Mutations at an antibody interface with a DUF3303 domain-containing protein

Target, from Saccharopolyspora shandongensis: MLWYCRFKWHQHTRADDVRRRVLEQHEQRTDVAGKIKGWYNLAGGGAGFILLESDDPQQVSEILQPYMDLISWDVHVVYELSYQKAIEEFRKQLQANA

Starting antibody Fv: VH: QVQLVQSGAEVKKPGSSVKVSCKASGGSFGLLLISWVRQAPGQGLEWMGWILPIHDMTNYAQKFQGRVIITADESSNTAYMELNSLKSEDTAVYYCAKDQDSEEGFIIVIGEGGLDIWGQGTMVTVSS VL: DIVLTQTPLSLPVSLGDQASISCRSSQSVLDSIFPRPVHWYLQKPGQSPKLLIYKTSNRASGVPDRFSGSGSGTDFTLKISRVEAEDLGVYFCSQSDALVRITFGAGTKLELK

A model of the two together, with the target as the first chain:
């Protein structure tokens, strides 16, 4: 399953605190890197999202939970849709609605 | 605007298999999250699994894992549920149903909207 | 696995009464991260189930204002402010787990006294 993990830093969260926590997790868990399929930050900082691949919601929680004092998470199951496939499906949708 | 029409009633012997079809009209079939739900006579609803056709992505209830196969054919806009090794307790009405789209921005999330369109149901009777 | 407990299993009413149906979910320590919405369905005899309420409190299309849903934590409630004859039938709650697997409650039969 593909997990959309939207994050927003708490108001008082400092960048070095997040960096330190990420490095601590990296040293403690060898499985995290293989599960991260994408990591996107807002250009202005302090928010973004991570794409995780896992079939076990406990693993997702274990990866995200160590940041809960620094970061708020909003987590959903999603799927990938290519641009070409999206155009095909949208054409079918609009034809069916006509 | 989406409609789900299922195949007709079936009578099966123990140990055999059944394959129920669910044809969708309206909407984009590839993007419909289609669940299968059964109801034994006088009993409640029991979820069996779902399919997202565009990715051939499936998930099954643990009780049915290994006995149920859910498939989709995008060319015919039809989903299928196959139940193997039938027993008398598999006598039930089998429904297909689609999940409602969750439309918060560009992100469409799976399975948070509830089953808003249901097929008419297919009675499957397993008897010797 | 989620366990949903509906109470009561049978609810005898007179037309015009208020009715209240409860759905209690088993607890999970992971709930603070994962949304687990509760939905409500009505099934009339010989018919497919129909969605009434989705995501705890949103009425589905065409559902009258006399139906309302509420809930917090593990406790969820469906209310009918004034029962009409067309409201009779079996009500089911449902909830998805974090793997998007669906569980249904056992059902509540709303019937005339």

Antibody residues are marked HC (heavy chain) or LC (light chain) and numbered sequentially along each chain; unmarked residues belong to the target. The site centers on a strand carrying Val75, His76 and Val77, followed by Tyr79 in a loop. HC CDR3 pairs with this strand through a backbone hydrogen bond. LC loops cover Met1, Trp3 and the helix bearing Pro57 and Ser61, while HC CDR1 and CDR2 reach the helix bearing Lys85 and Glu89. All structures and binding outcomes here are predicted by computation, and none has been measured.

1. The first step combines HC His55Arg and LC Ala98Trp. HC His55 packs against Tyr79 and hydrogen-bonds to the Glu80 backbone, while LC Ala98 touches Pro57. The variant ranks lower than the starting design, which remains the current lead. No reliable binding pose emerges; either larger side chain might crowd its site.

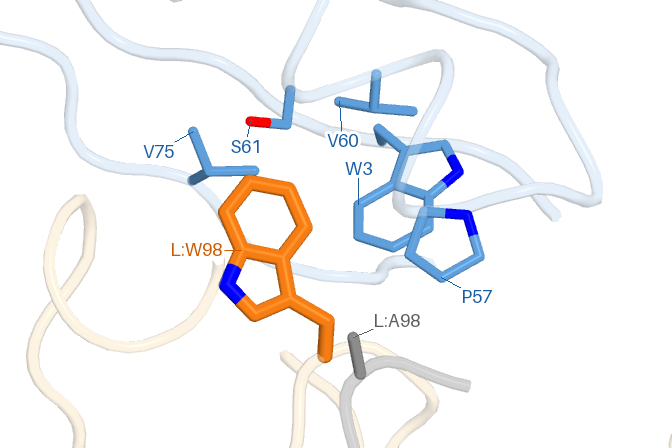
LC Ala98Trp near Trp3, Pro57 and Ser61, with the old side chain gray, the new one orange and target residues blue. Dashes in these pictures mark polar contacts in a single prediction; some don't hold up in repeat predictions, and the text doesn't count them.

2. HC Leu31Ile, HC Gln100Leu, LC Pro35Ile and LC Leu99Ala come next. HC Leu31 contacts Tyr79 and Glu89, HC Gln100 has no steady partner, LC Pro35 meets His76, and LC Leu99 covers Met1, Trp3 and Pro57. Predicted binding is essentially unchanged, and the set is not kept. HC Ile31 retains only Tyr79, LC Ala99 only Pro57, and the other two make no lasting contact. LC Phe34 also leaves Pro57. New packing of HC Ile54 against Tyr79 may offset these losses.

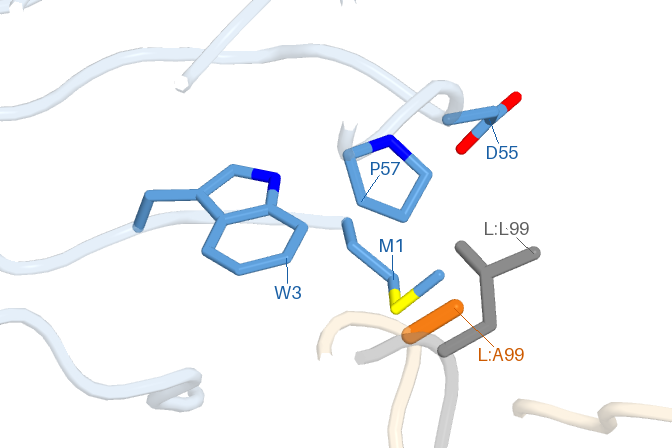
LC Leu99Ala with Met1, Trp3, Asp55 and Pro57.

3. This step introduces HC Leu31Met, HC Asn59Lys, HC Ile110Leu and LC Ile33Leu. HC Leu31 lies against Tyr79 and Glu89, and HC Asn59 grazes Met1. HC Ile110 packs against Val77 and Tyr79 and makes the backbone bond to Val77, while LC Ile33 touches Ser61 and Val75. The combination is predicted to be advantageous and becomes the current lead. HC Met31 now meets Glu89 and Phe90, HC Lys59 rests on Met1, and HC Leu110 preserves the earlier contacts. LC Leu33 reaches Ser61, Met68 and Trp73. Better nonpolar coverage plausibly contributes, though no single mutation can be credited.

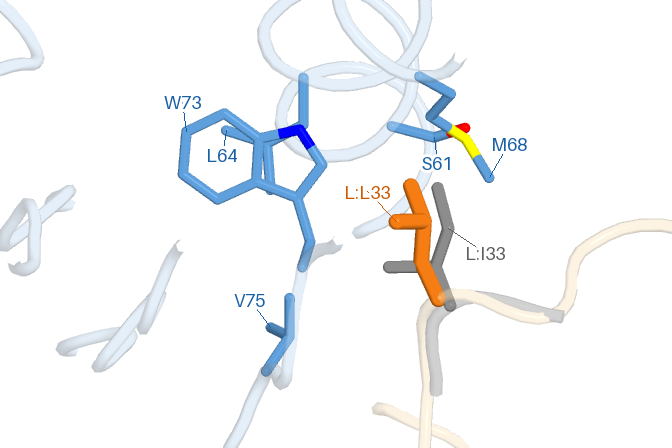
LC Ile33Leu with Ser61, Leu64, Met68, Trp73 and Val75.

4. LC Ala98Phe replaces the methyl group beside Pro57 with a ring. It is expected to hurt and is dropped. LC Phe98 touches Trp3 and Pro57, and LC Leu30 gains Pro57 as LC Phe34 loses it. Bulk here probably disturbs the fit of neighboring loops, which would also be consistent with the tryptophan in step 1.

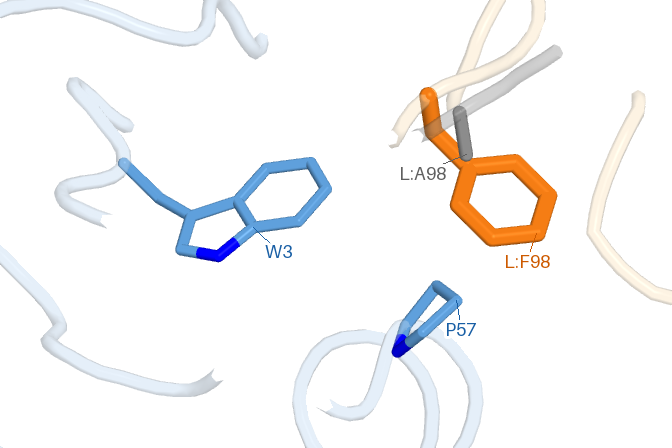
LC Ala98Phe beside Trp3 and Pro57.

5. HC Gly26Leu, HC Phe29Tyr, HC Leu52Met and HC Glu112Asn are applied together. HC Gly26 and HC Phe29 only brush Ala96 and Glu89, respectively; HC Leu52 packs against Tyr79, and HC Glu112 lies against His76 and hydrogen-bonds to it. The variant ranks far lower and is discarded. Without a dependable pose the cause is unresolved, although the shorter, neutral asparagine might fail to hold His76.

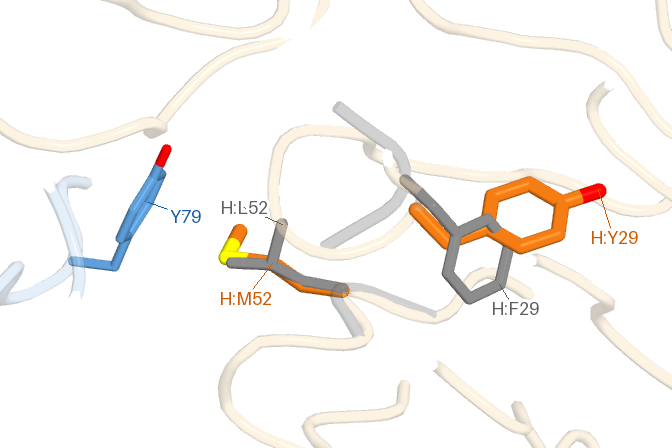
HC Leu52Met and HC Phe29Tyr with Tyr79, the variant overlaid on the earlier design's pose.

6. HC Glu112Asp shortens the partner of His76, and LC Leu99Ala trims a side chain touching Met1 and Pro57. The pair is predicted to destabilize the complex severely, so the current lead stands. The model cannot place the antibody with confidence. Because LC Leu99Ala was tolerated within step 2, the aspartate is the likelier cause.

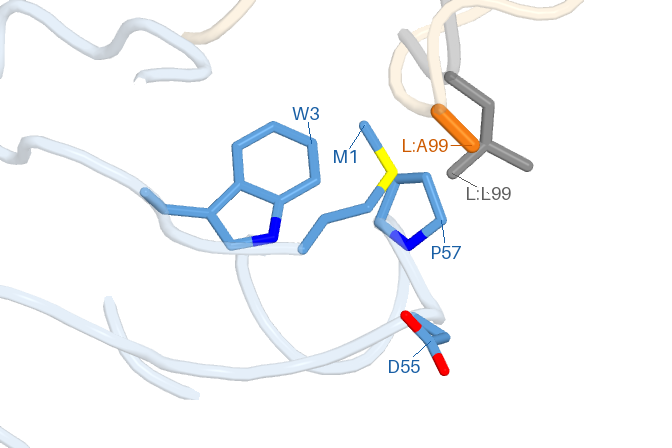
LC Leu99Ala alongside Met1, Trp3, Asp55 and Pro57.

7. HC Gly26Ile adds a side chain where glycine skims Ala96. The mutation is predicted to be tolerated without clear benefit and is not retained. HC Ile26 packs against Ala96, and HC Met31 picks up Leu81. Extra contact at this edge apparently counts for little.

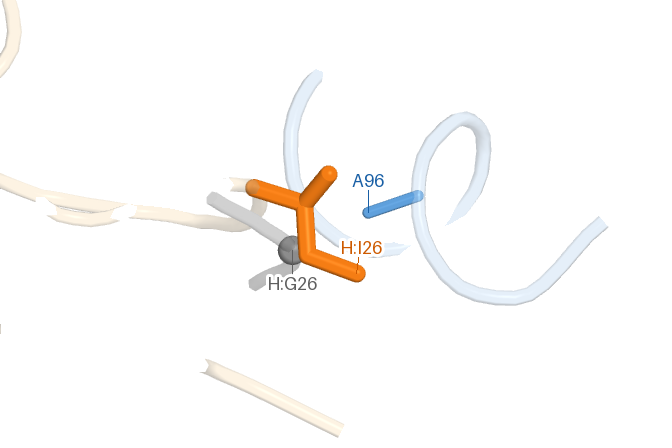
HC Gly26Ile next to Ala96.

8. This step pairs HC Val109Ile, at a residue packed against His76, with LC Pro35Lys, at one only loosely touching Val75 and His76. Predicted binding is improved, and both mutations enter the current lead. HC Ile109 stays on His76, and HC Ile107 gains Val78. LC Lys35 lies along His76 and forms a salt bridge with Asp74. Lysine seems well suited to carrying a positive charge past the ring to the acid, but the two mutations are not separated.

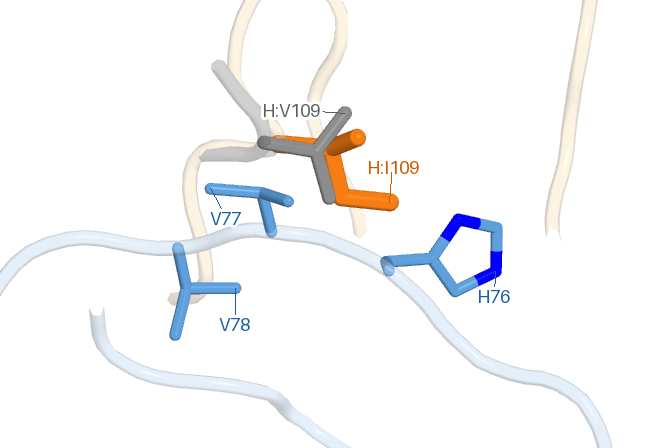
HC Val109Ile with His76, Val77 and Val78.

9. HC Ile54Phe alters a contact with Tyr79, Lys85 and Glu89, while HC Glu112Arg reverses the charge of the residue hydrogen-bonded to His76. Together they are predicted to be highly damaging and are rejected. No credible pose is found. Arginine cannot accept a hydrogen bond as glutamate does, and the added ring may also fit poorly.

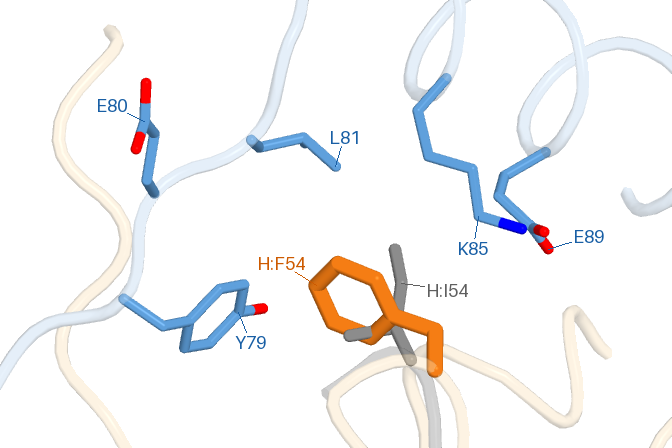
HC Ile54Phe with Tyr79, Glu80, Leu81, Lys85 and Glu89.

10. The mutations are HC Gly26Pro, HC Leu52Asn, HC Glu104Asp and LC Leu99Phe. HC Gly26 is marginally in touch with Ala96, and HC Leu52 packs against Tyr79. HC Glu104 hydrogen-bonds to Tyr4 and forms a salt bridge with Arg6, while LC Leu99 covers Met1, Trp3 and Pro57. Predicted binding is sharply reduced, leaving the current lead in place. HC Pro26 and HC Asp104 keep the old contacts, but HC Asn52 scarcely reaches Tyr79 and LC Phe99 holds only Pro57. HC Ser28 gains Lys92, whereas HC Ile54 loses Tyr79, LC Phe34 loses Ser61 and LC Lys35 loses His76. Poorer packing, particularly around Tyr79, is a likely explanation.

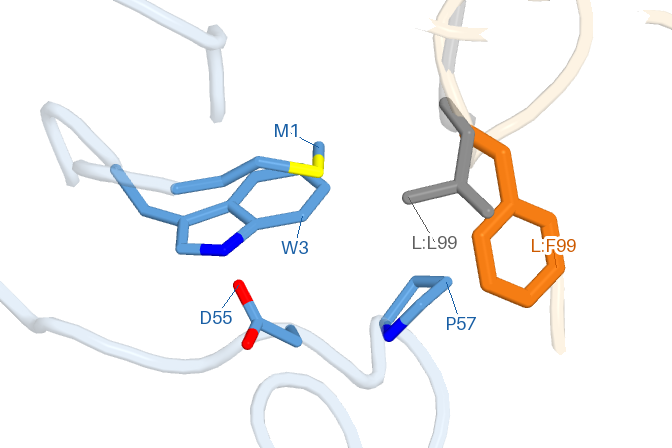
LC Leu99Phe with Met1, Trp3, Asp55 and Pro57.

11. HC Met31Ile and LC Lys35Ile accompany the reversions HC Ile109Val and HC Leu110Ile. HC Met31 contacts Glu89 and Phe90, HC Ile109 His76, and HC Leu110 Val77 and Tyr79; LC Lys35 engages Asp74 and His76. This variant ranks lower and is set aside. Both reverted residues keep their contacts, HC Ile110 adds Val78, and HC Ser28 gains a backbone hydrogen bond with Gln93. However, HC Ile31 shifts to Tyr79 and LC Ile35 disengages. Losing the salt bridge and the Glu89 and Phe90 packing may outweigh the gains.

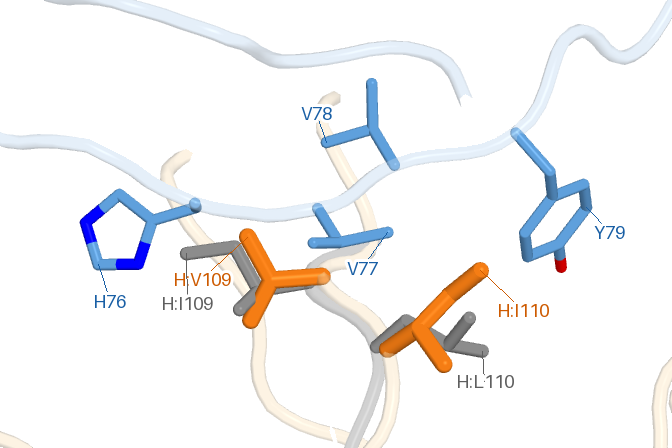
HC Leu110Ile and HC Ile109Val with His76, Val77, Val78 and Tyr79.

12. HC Ile54Tyr and HC His55Phe change adjacent CDR2 residues. The isoleucine touches Tyr79, Lys85 and Glu89; the histidine meets Tyr79 and bonds to the Glu80 backbone. The pair is expected to hurt and is not adopted. HC Tyr54 keeps only Lys85, and HC Phe55 keeps Tyr79 but lacks a polar group for the hydrogen bond. Farther away, LC Leu33 leaves Leu64 and LC Lys35 loses its salt bridge. These losses appear to outweigh the separation of like-charged HC Glu74 and Glu89.

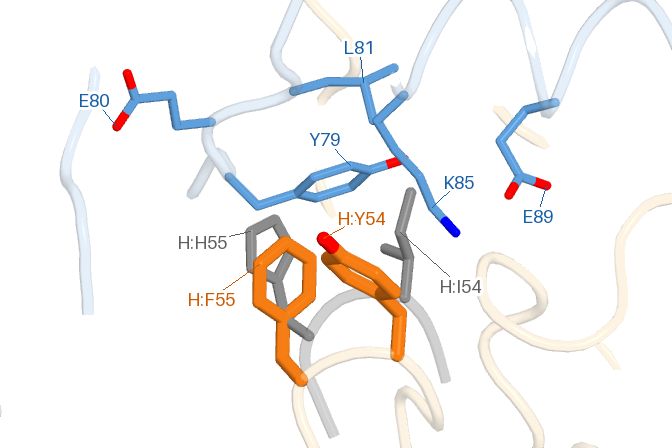
HC Ile54Tyr and HC His55Phe with Tyr79, Glu80, Lys85 and Glu89.

13. LC Val100Ile adds one carbon to a side chain resting on Val77. The mutation is predicted to stabilize the complex and joins the current lead. LC Ile100 has the same partner, so the contacts do not explain the gain; it may simply fill the space better.

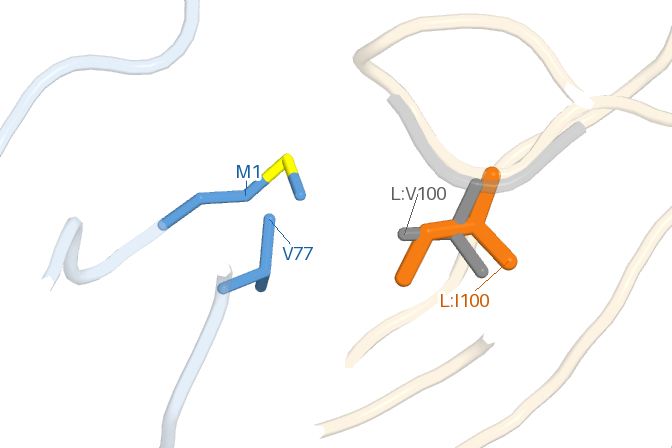
LC Val100Ile with Met1 and Val77.

14. HC Met57Tyr replaces a residue at the fringe of Met1, and LC Leu99Arg one packed against Met1 and Pro57. The design ranks much lower and is abandoned. HC Tyr57 packs against Met1 and hydrogen-bonds to Asp55, while LC Arg99 keeps Pro57 and forms a salt bridge with Asp56. Yet LC Arg99 is off Met1, LC Phe34 loses Ser61 and LC Lys35 loses His76. The new polar bonds may come at the expense of the overall fit.

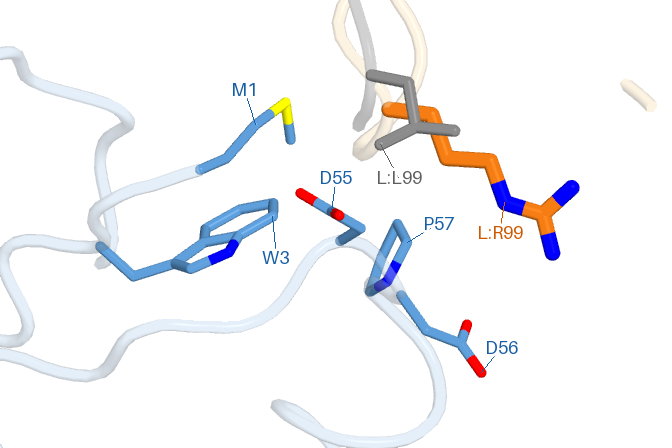
LC Leu99Arg with Met1, Trp3, Asp55, Asp56 and Pro57.

15. HC Glu112Asp is tested alone, shortening the side chain that hydrogen-bonds to His76. It is predicted to be severely damaging, and the current lead is retained. The pose again becomes uncertain. Since the charge is preserved, reach probably matters, and a lost His76 bond could also account for steps 5, 6 and 9.

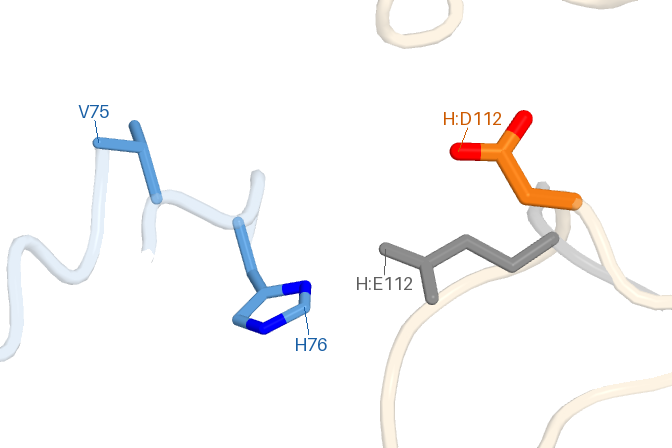
HC Glu112Asp with Val75 and His76.

The best design is that of step 13, carrying HC Leu31Met, HC Asn59Lys, HC Val109Ile, HC Ile110Leu, LC Ile33Leu, LC Pro35Lys and LC Val100Ile. It ranks far higher than the start, with a moderately confident predicted interface.

Final antibody Fv: VH: QVQLVQSGAEVKKPGSSVKVSCKASGGSFGMLLISWVRQAPGQGLEWMGWILPIHDMTKYAQKFQGRVIITADESSNTAYMELNSLKSEDTAVYYCAKDQDSEEGFIIILGEGGLDIWGQGTMVTVSS VL: DIVLTQTPLSLPVSLGDQASISCRSSQSVLDSLFKRPVHWYLQKPGQSPKLLIYKTSNRASGVPDRFSGSGSGTDFTLKISRVEAEDLGVYFCSQSDALIRITFGAGTKLELK

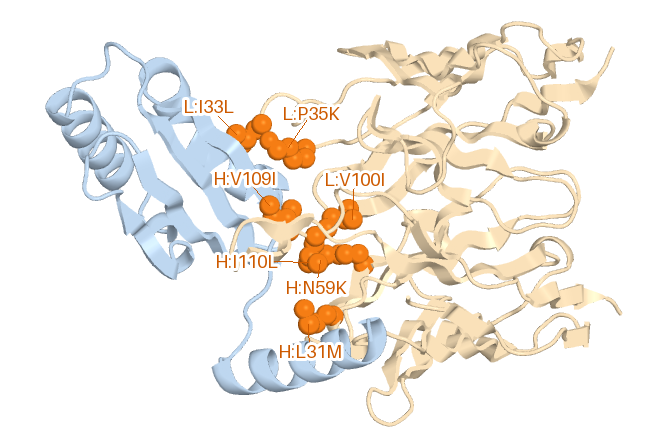
The final complex, with the target pale blue, the antibody pale orange and side chains differing from the start as orange spheres.

The predictions favor a binder anchored on the strand from Asp74 to Val77. Glutamate at HC 112, bonded to His76, is the clearest requirement. Aliphatic residues at HC 109, HC 110 and LC 100 cover His76 and Val77, with HC 110 supplying the backbone bond. LC Lys35 and HC Glu104 complement the charges of Asp74 and Arg6.

On one flank, the favored design surrounds Tyr79 with HC Leu52, HC Ile54 and HC His55, whose polar ring also bonds to the Glu80 backbone, and places HC Met31 against Glu89. On the other, it lays LC Leu33 and LC Phe34 over the nonpolar surface around Ser61 and Val75, with a small residue at LC 98. The predictions argue against replacing HC Glu112 or putting a large ring at LC 98. Less firmly, because these mutations occur only in combinations, they disfavor aromatics at HC 54, a polar residue at HC 52, loss of HC His55, and phenylalanine or arginine at LC 99.